Engineer: The target is major capsid protein 1 of Acidianus filamentous virus 1: MAKLNRKLRQDSTDRYKTKLYLWRNLGGLIPEDMAISVTESITADWKQYNDMMSKVRNETLDILKTNKVATEDYIGYIAFAEELAHQVWKNKNSSPDPNTANEASKTDLESKYSDVYGLDVTVLDAIYNAVIPIIMGGGS

The starting binder is a nanobody, numbered sequentially along its chain: QVQLVESGGGLVRTGGSLRLSCAASGSLSSGYAMKWYRQAPGLQREWIATISSKDRPSYASSVEGRFTGSRENEETVYLYLNNLEPEDTAVYYCEVTDYIRDENYWGQGTQVTVSS

This is the structural model for those sequences.
């Protein structure tokens, strides 16, 4: 049980690290030789997005410290926070009913990270409550 | 590979009730959720309910109190639609997300029509 659960967490952490690295490099740190002409049309949007994700990450780290979360679980909670923030950002900008879409995102991601990866739902709730005003408060 | 079969749709008058069912066949992992969506003509597909693998139901605010989800077993869920209104007219879809395999499966949908 514990050994298998640790292996699943490690595999998930490696995938989230890779996804996060690619996202940051595609979103705000694309290679210079590709970036020149494409960057002019999308750079402001990606910089705003990356600044938002930075705030999300910092708030998440504060919540993890306050709740005395085990260091080995930090990557999982950060992955949850960033995946949630990405969905909430998309919902705000693309959904005709962002509040309902955010409810779906919350439910889906909490089920994934608590039921499958064993993270504490009370901490996930705290992260959700911190993420929403960062993203939704700026635009509505 | 998973196949989903919805059933229980039909024509009902305002204030009426229906029970939708969604049966999954095939191999699901131990980490999944079964979900209900609906799509009215000309609108985007709308999430309405989730039943987690641990039987926790969640609902969109628009249907909470009127719709109730329950699980019969690991592969079959129900959605009870009560106090139906014409605005509830839509094709209702079942979806399964397998979190471990990172896969999604959709049913073909079942039509619900609420007449005044």
């Amino acid at each position: 049980m514990a050994k298998l659960n640790r292996k699943l967490r490690q595999d998930s952490t490696d995938r989230y690290k890779t996804k996060l690295y690619l996202w940051r490099n595609l979103g705000g740190l694309i290679p210079e030789d590709m970036a020149i002409s494409v960057t002019e049309s999308i750079t402001a949007d990606w910089k705003q997005y990356n600044d938002m994700m930075s705030k999300v990450r910092n708030e998440t780290l504060d919540i993890l410290k306050t709740n005395k979360v085990a260091t080995e679980d930090y990557i999982g909670y950060i992955a949850f926070a960033e995946e949630l923030a990405h969905q909430v950002w998309k919902n705000k900008n693309s959904s005709p009913d962002p509040n309902t879409a955010n409810e779906a995102s919350k439910t889906d991601l909490e089920s994934k990270y608590s039921d499958v990866y064993g993270l504490d739902v009370t901490v996930l709730d705290a992260i959700y409550n911190a993420v929403i005003p960062i993203i939704m408060g700026g635009g509505s | 590979q998973v196949q989903l079969v919805e059933s229980g749709g039909g024509l009902v008058r305002t204030g009426g009730s229906l029970r939708l069912s969604c049966a999954a066949s095939g191999s699901l992992s131990s980490g999944y959720a079964m979900k209900w969506y609906r799509q009215a003509p000309g609108l985007q597909r709308e999430w309405i309910a989730t039943i987690s693998s641990k039987d926790r139901p969640s609902y969109a605010s628009s249907v909470e109190g009127r719709f109730t989800g329950s699980r019969e077993n690991e592969e079959t869920v129900y959605l009870y639609l009560n106090n139906l209104e014409p605005e509830d007219t839509a094709v209702y879809y079942c979806e399964v997300t397998d979190y471990i395999r990172d896969e999604n499966y959709w049913g073909q949908g079942t039509q619900v029509t609420v007449s005044s």

Where does it sit?

Analyst: On a mostly helical, acidic surface. The binder's Lys35 and Arg56 form salt bridges with the target's Asp108 and Asp115, and its Ser61 hydrogen-bonds to the target's Glu103. All structures and effects here are computed predictions, not measurements. Each step modifies the reference, the best design so far, and is kept only if it ranks higher.

Engineer: What about threonine 50 to serine, lysine 54 to serine and tyrosine 99 to asparagine in the binder?

Analyst: Thr50 rests on the target's Thr107, Lys54 hydrogen-bonds to its Asp115 backbone, and Tyr99, in CDR3, hydrogen-bonds to its Asp108 while lying against Ser111, Lys112 and Val116. The variant ranks far lower, with no reliable placement. The shorter side chains probably give up too much contact.

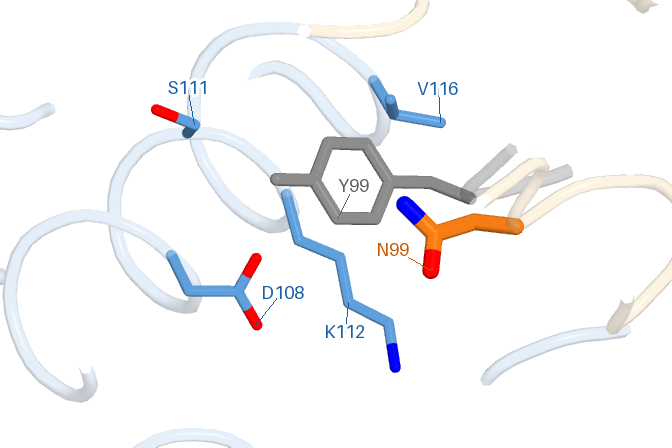
Tyrosine 99 to asparagine, overlaid on the reference pose, with the old side chain gray, the new one orange and target Asp108, Ser111, Lys112 and Val116 blue. Here and below, any dashes link polar atoms that lie close in one sampled model; the discussion ignores those that don't recur across predictions.

Engineer: Lysine 54 to histidine, with tyrosine 99 to glutamine?

Analyst: These are the same contacts with the target's Asp115 and Asp108. Predicted binding is greatly reduced, and the pose is uncertain. Both replacements can hydrogen-bond, but histidine is usually uncharged and glutamine has no ring to pack.

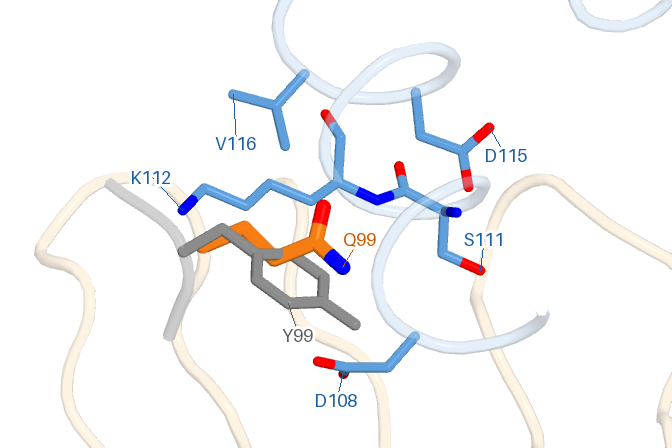
Tyrosine 99 to glutamine, overlaid near target Asp108, Ser111 and Val116.

Engineer: Serine 53 to alanine and serine 58 to lysine, in CDR2?

Analyst: Ser53 grazes the target's Asp115, and Ser58 sits against its Thr107. The calculation strongly disfavors the pair and gives no dependable pose. Lysine may be too long for that spot.

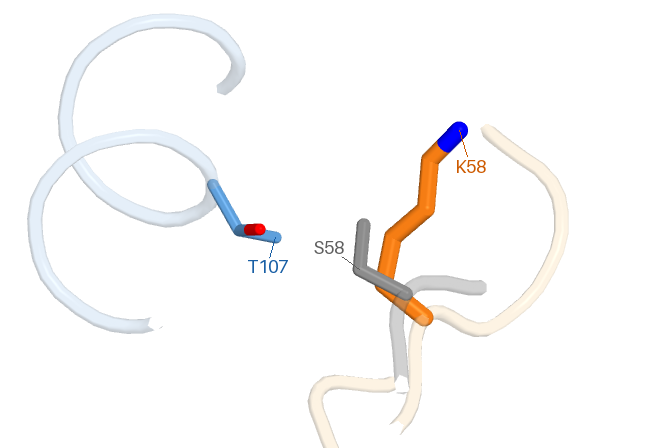
Serine 58 to lysine beside target Thr107.

Engineer: Glycine 31 to phenylalanine, plus lysine 54 to asparagine?

Analyst: Gly31, in CDR1, brushes the target's Val116, while Lys54 meets its Asp115. This ranks much lower, without a settled position. Added bulk or lost positive charge could each be responsible.

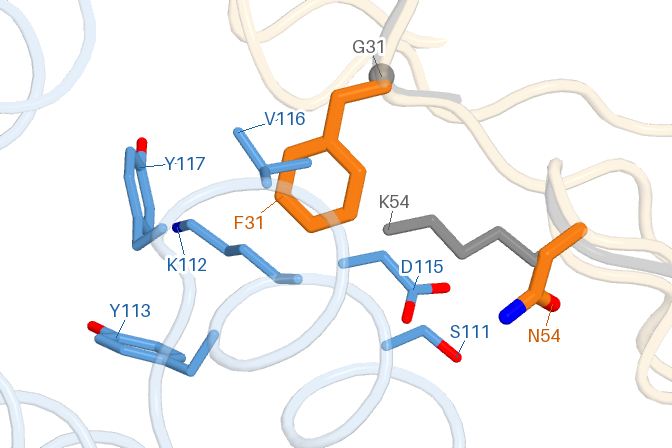
Glycine 31 to phenylalanine and lysine 54 to asparagine, overlaid near target Asp115 and Val116.

Engineer: Tyrosine 59 to serine and isoleucine 100 to proline?

Analyst: They lightly touch the target's Glu103 and Val116, respectively. The modelled interface deteriorates sharply and becomes uncertain. Such slight contacts explain little, though proline might distort the backbone beside the binder's Tyr99.

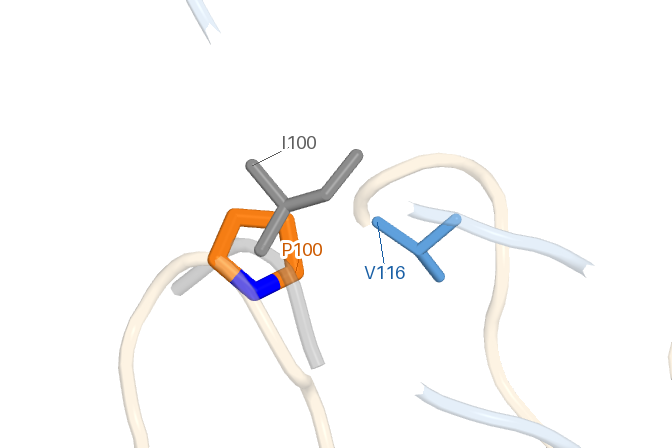
Isoleucine 100 to proline, overlaid near target Val116.

Engineer: How do serine 52 to isoleucine, tyrosine 59 to histidine and tyrosine 99 to tryptophan fare?

Analyst: Ser52 skims the target's Ser111 and Asp115, Tyr59 its Glu103, and Tyr99 bonds to its Asp108. The combination is expected to hurt badly, and no clear pose emerges. The larger isoleucine and tryptophan may crowd the helix.

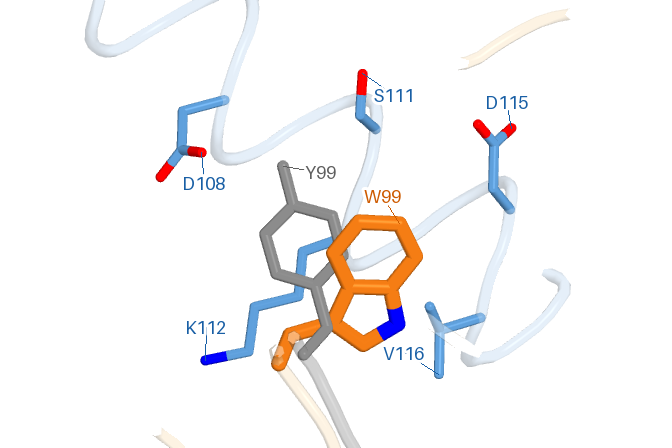
Tyrosine 99 to tryptophan, overlaid near target Asp108, Ser111 and Lys112.

Engineer: Serine 53 to arginine, with tyrosine 99 to phenylalanine?

Analyst: Ser53 is at the edge of the target's Asp115, and Tyr99 both packs and bonds at its Asp108. The design ranks lower, by less than the earlier variants, though its placement is also doubtful. Keeping the ring may preserve some packing while sacrificing the hydroxyl's bonding, but arginine's share is unknown.

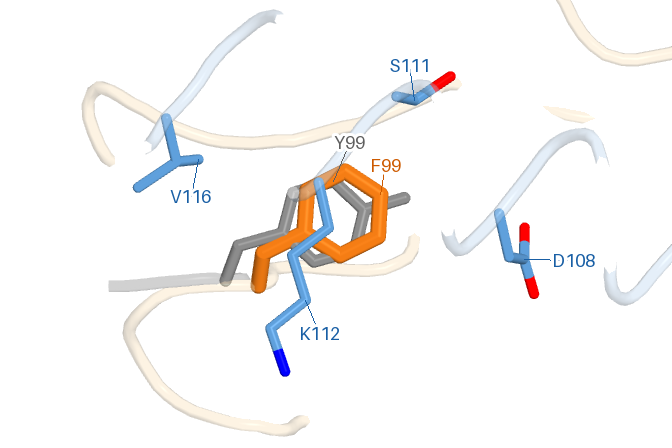
Tyrosine 99 to phenylalanine near target Asp108, Ser111, Lys112 and Val116.

Engineer: Lysine 54 to histidine, this time with isoleucine 100 to tyrosine?

Analyst: Lys54 contacts the target's Asp115, and Ile100 just reaches its Val116. Predicted binding is much reduced, with no trustworthy pose. Every variant lacking Lys54 has fallen, suggesting its charge or reach matters, although it never changes alone.

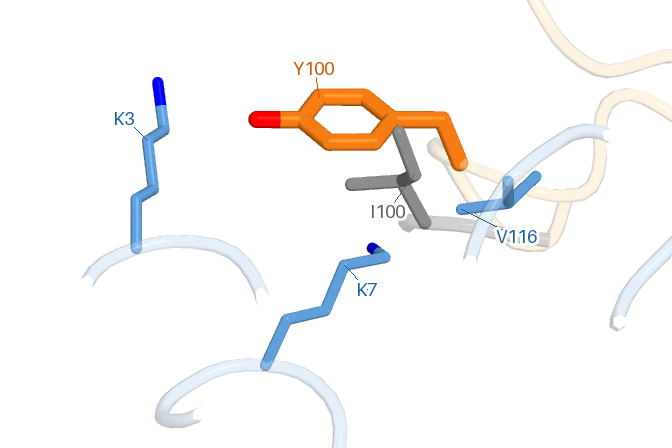
Isoleucine 100 to tyrosine with target Lys3, Lys7 and Val116.

Engineer: Arginine 56 to valine, tyrosine 99 to methionine and isoleucine 100 to methionine?

Analyst: Arg56 pairs with the target's Asp115, Tyr99 bonds to its Asp108, and Ile100 brushes its Val116. This is heavily disfavored by the calculation, which cannot place it reliably. Nonpolar side chains presumably leave both aspartates short of partners.

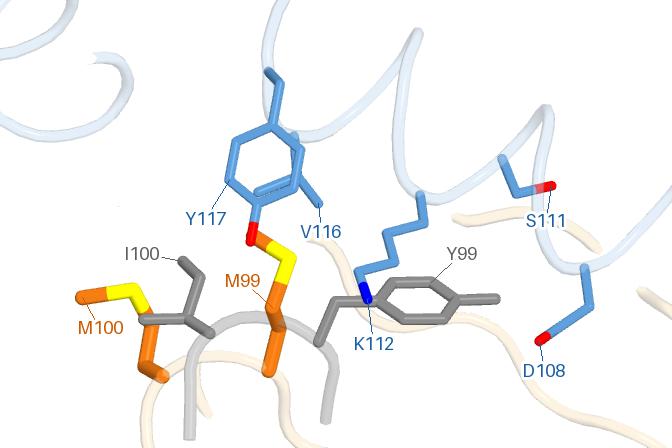
Tyrosine 99 and isoleucine 100 to methionine, overlaid near target Asp108 and Val116.

Engineer: Serine 53 to glutamate and tyrosine 59 to phenylalanine?

Analyst: Their contacts, with the target's Asp115 and Glu103, are marginal. The variant ranks far lower and lacks a convincing pose. Repulsion between the new glutamate and Asp115 is plausible, but other replacements of Ser53 also accompany losses, so the position may simply favor serine.

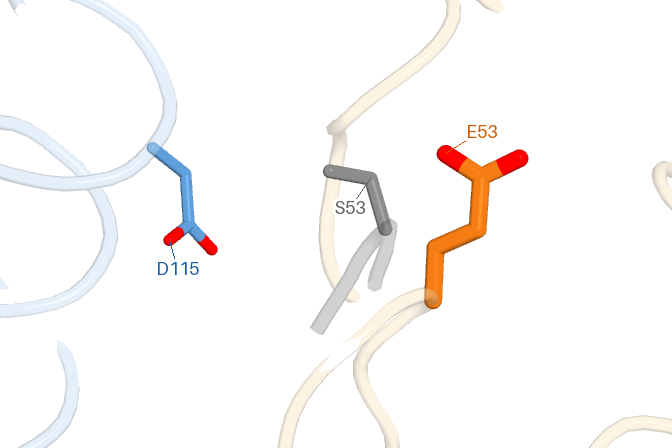
Serine 53 to glutamate, overlaid near target Asp115.

Engineer: Arginine 56 to asparagine, with tyrosine 99 to glutamate?

Analyst: These residues engage the target's Asp115 and Asp108. The modelled interface deteriorates severely, leaving the pose unresolved. Removing a positive charge and adding a negative one probably suits this acidic surface poorly.

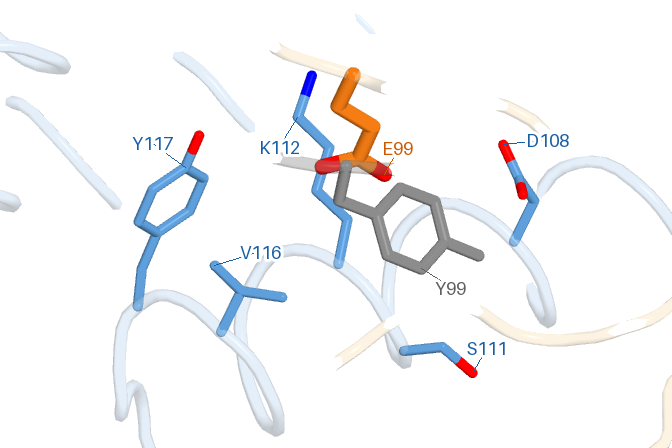
Tyrosine 99 to glutamate, overlaid near target Asp108 and Lys112.

Engineer: Serine 30 to aspartate, tyrosine 59 to serine and isoleucine 100 to leucine?

Analyst: Ser30, in CDR1, has no consistent contact; Tyr59 and Ile100 graze the target's Glu103 and Val116. This ranks higher and becomes the reference. Leu100 now brushes the target's Leu8 and Arg15 as well as Val116, while Asp30 makes no steady contact and Ser59 remains marginal. Leucine may fit better, though no change is isolated. Since Ser59 is tolerated here, proline is the likelier cause of that earlier loss.

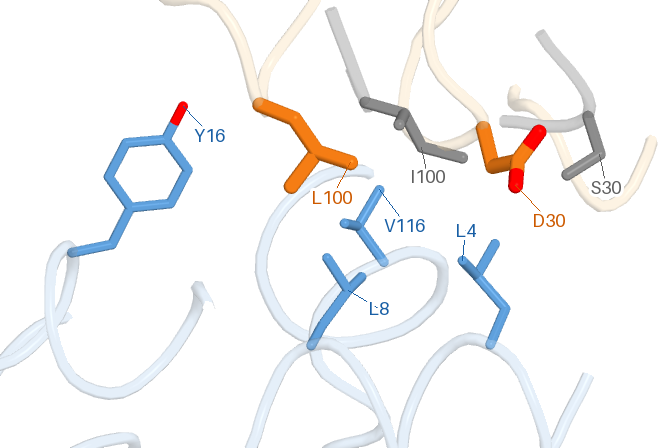
Isoleucine 100 to leucine and serine 30 to aspartate, with target Leu4, Leu8, Tyr16 and Val116.

Engineer: Aspartate 30 to methionine and tyrosine 99 to valine?

Analyst: Asp30 has no regular partner, whereas Tyr99 now hydrogen-bonds to the target's Ser111 as well as Asp108. The step is expected to hurt greatly, and the placement is unreliable. Valine probably cannot replace the ring's reach or the hydroxyl.

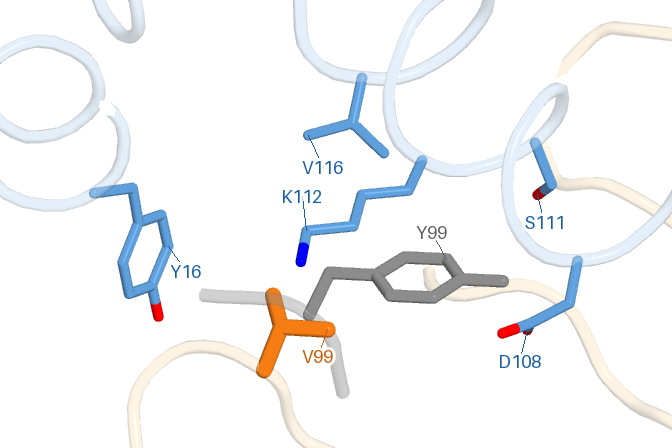
Tyrosine 99 to valine, overlaid near target Asp108, Ser111 and Val116.

Engineer: Lysine 35 to tyrosine, with serine 52 to leucine?

Analyst: Lys35, in CDR1, forms the salt bridge to the target's Asp108, and in this reference Ser52 hydrogen-bonds to its Asp115. Predicted binding is sharply reduced, with no well-defined pose. Tyrosine lacks the charge and leucine the hydroxyl, which likely costs both interactions.

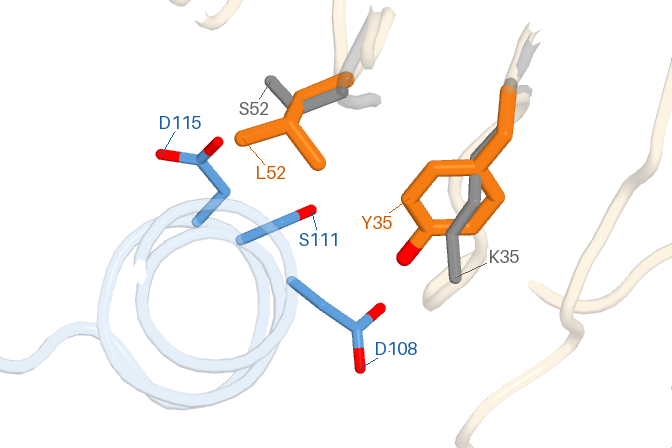
Lysine 35 to tyrosine and serine 52 to leucine, overlaid near target Asp108, Ser111 and Asp115.

Engineer: Serine 59 to valine and leucine 100 to phenylalanine?

Analyst: Ser59 skims the target's Glu103, and Leu100 its Leu8, Arg15 and Val116. The modelled interface improves, making this the reference. Phe100 packs against the target's Val116 and Tyr117, Val59 stays peripheral, and the binder's Thr50 trades packing for a hydrogen bond to the target's Thr107. The ring's nonpolar contact is the likeliest reason. The earlier loss with tyrosine here may reflect its hydroxyl or the accompanying removal of Lys54.

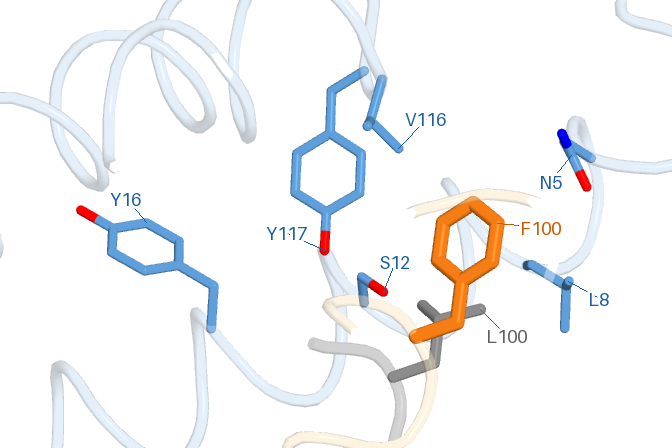
Leucine 100 to phenylalanine near target Leu8, Tyr16, Val116 and Tyr117.

Engineer: Leucine 28 to isoleucine and proline 57 to leucine?

Analyst: Neither residue, in CDR1 and CDR2 respectively, steadily touches the target. The calculation favors the pair, which carries forward as the reference. The new residues make no steady contact either, and Thr50 loses its hydrogen bond, so contacts do not explain the gain. An effect on loop shape is possible.

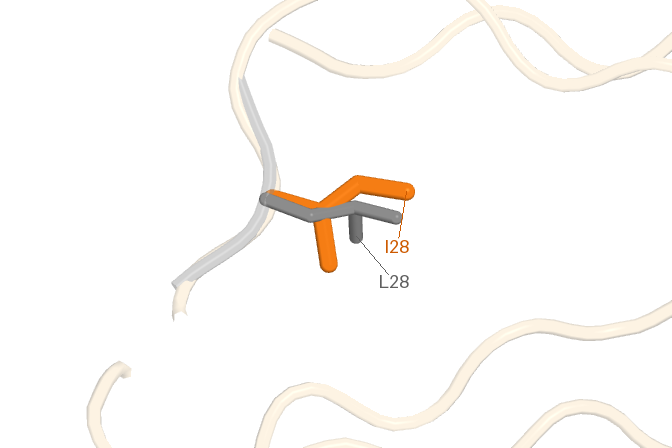
Leucine 28 to isoleucine, with the old binder overlaid on the new pose and no target residue near enough to draw.

Engineer: Alanine 33 to threonine, with arginine 56 to lysine?

Analyst: Ala33, in CDR1, lightly touches the target's Ser111, and Arg56 bridges to its Asp115. The variant ranks far lower, and its pose is uncertain. Lysine retains the charge, so arginine's forked head may matter, or threonine may crowd the helix.

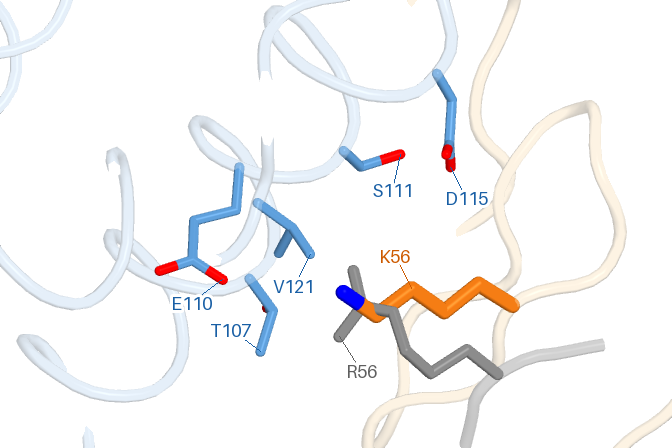
Arginine 56 to lysine near target Glu110, Ser111 and Asp115.

Engineer: Which design is best overall?

Analyst: The one carrying Ile28, Asp30, Leu57, Val59 and Phe100. It ranks far higher than the start, with a moderately confident predicted interface: QVQLVESGGGLVRTGGSLRLSCAASGSISDGYAMKWYRQAPGLQREWIATISSKDRLSVASSVEGRFTGSRENEETVYLYLNNLEPEDTAVYYCEVTDYFRDENYWGQGTQVTVSS

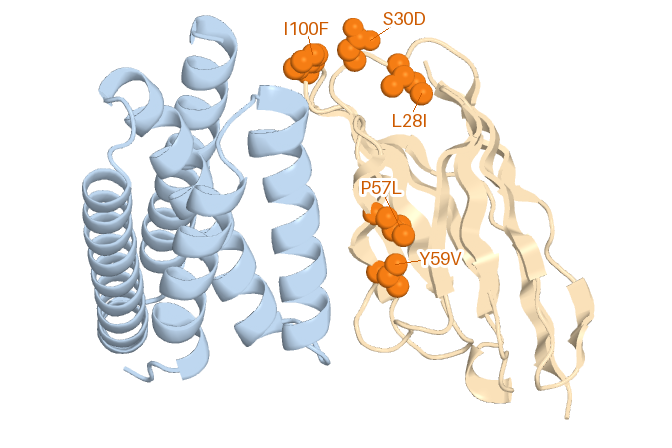
The final complex, with the target pale blue, the binder pale orange and side chains differing from the start as orange spheres.

Engineer: What does this target want from a binder?

Analyst: The predictions favor well-placed charged and polar partners for its aspartates: the binder's Lys35 at Asp108, and Arg56, Ser52 and Lys54 around Asp115. They favor tyrosine at binder position 99, combining packing with hydrogen bonds to the target's Asp108 and Ser111, and a nonpolar ring at 100 against the target's Val116 and Tyr117.

The binder's small Thr50 and Ser58 rest on the target's Thr107. Framework residues, never varied, add support: Trp47 covers the target's Glu103, Ala104 and Thr107, Ser61 bonds to its Glu103, and Gln44 meets its Pro96.

The calculation disfavors variants that replace Tyr99, Lys35, Lys54 or Arg56, enlarge the small residues facing the helix, add acid near the aspartates or put proline at 100. Peripheral binder positions 28, 30, 57 and 59 appear more accommodating. Because the changes come in groups, each individual preference remains an inference.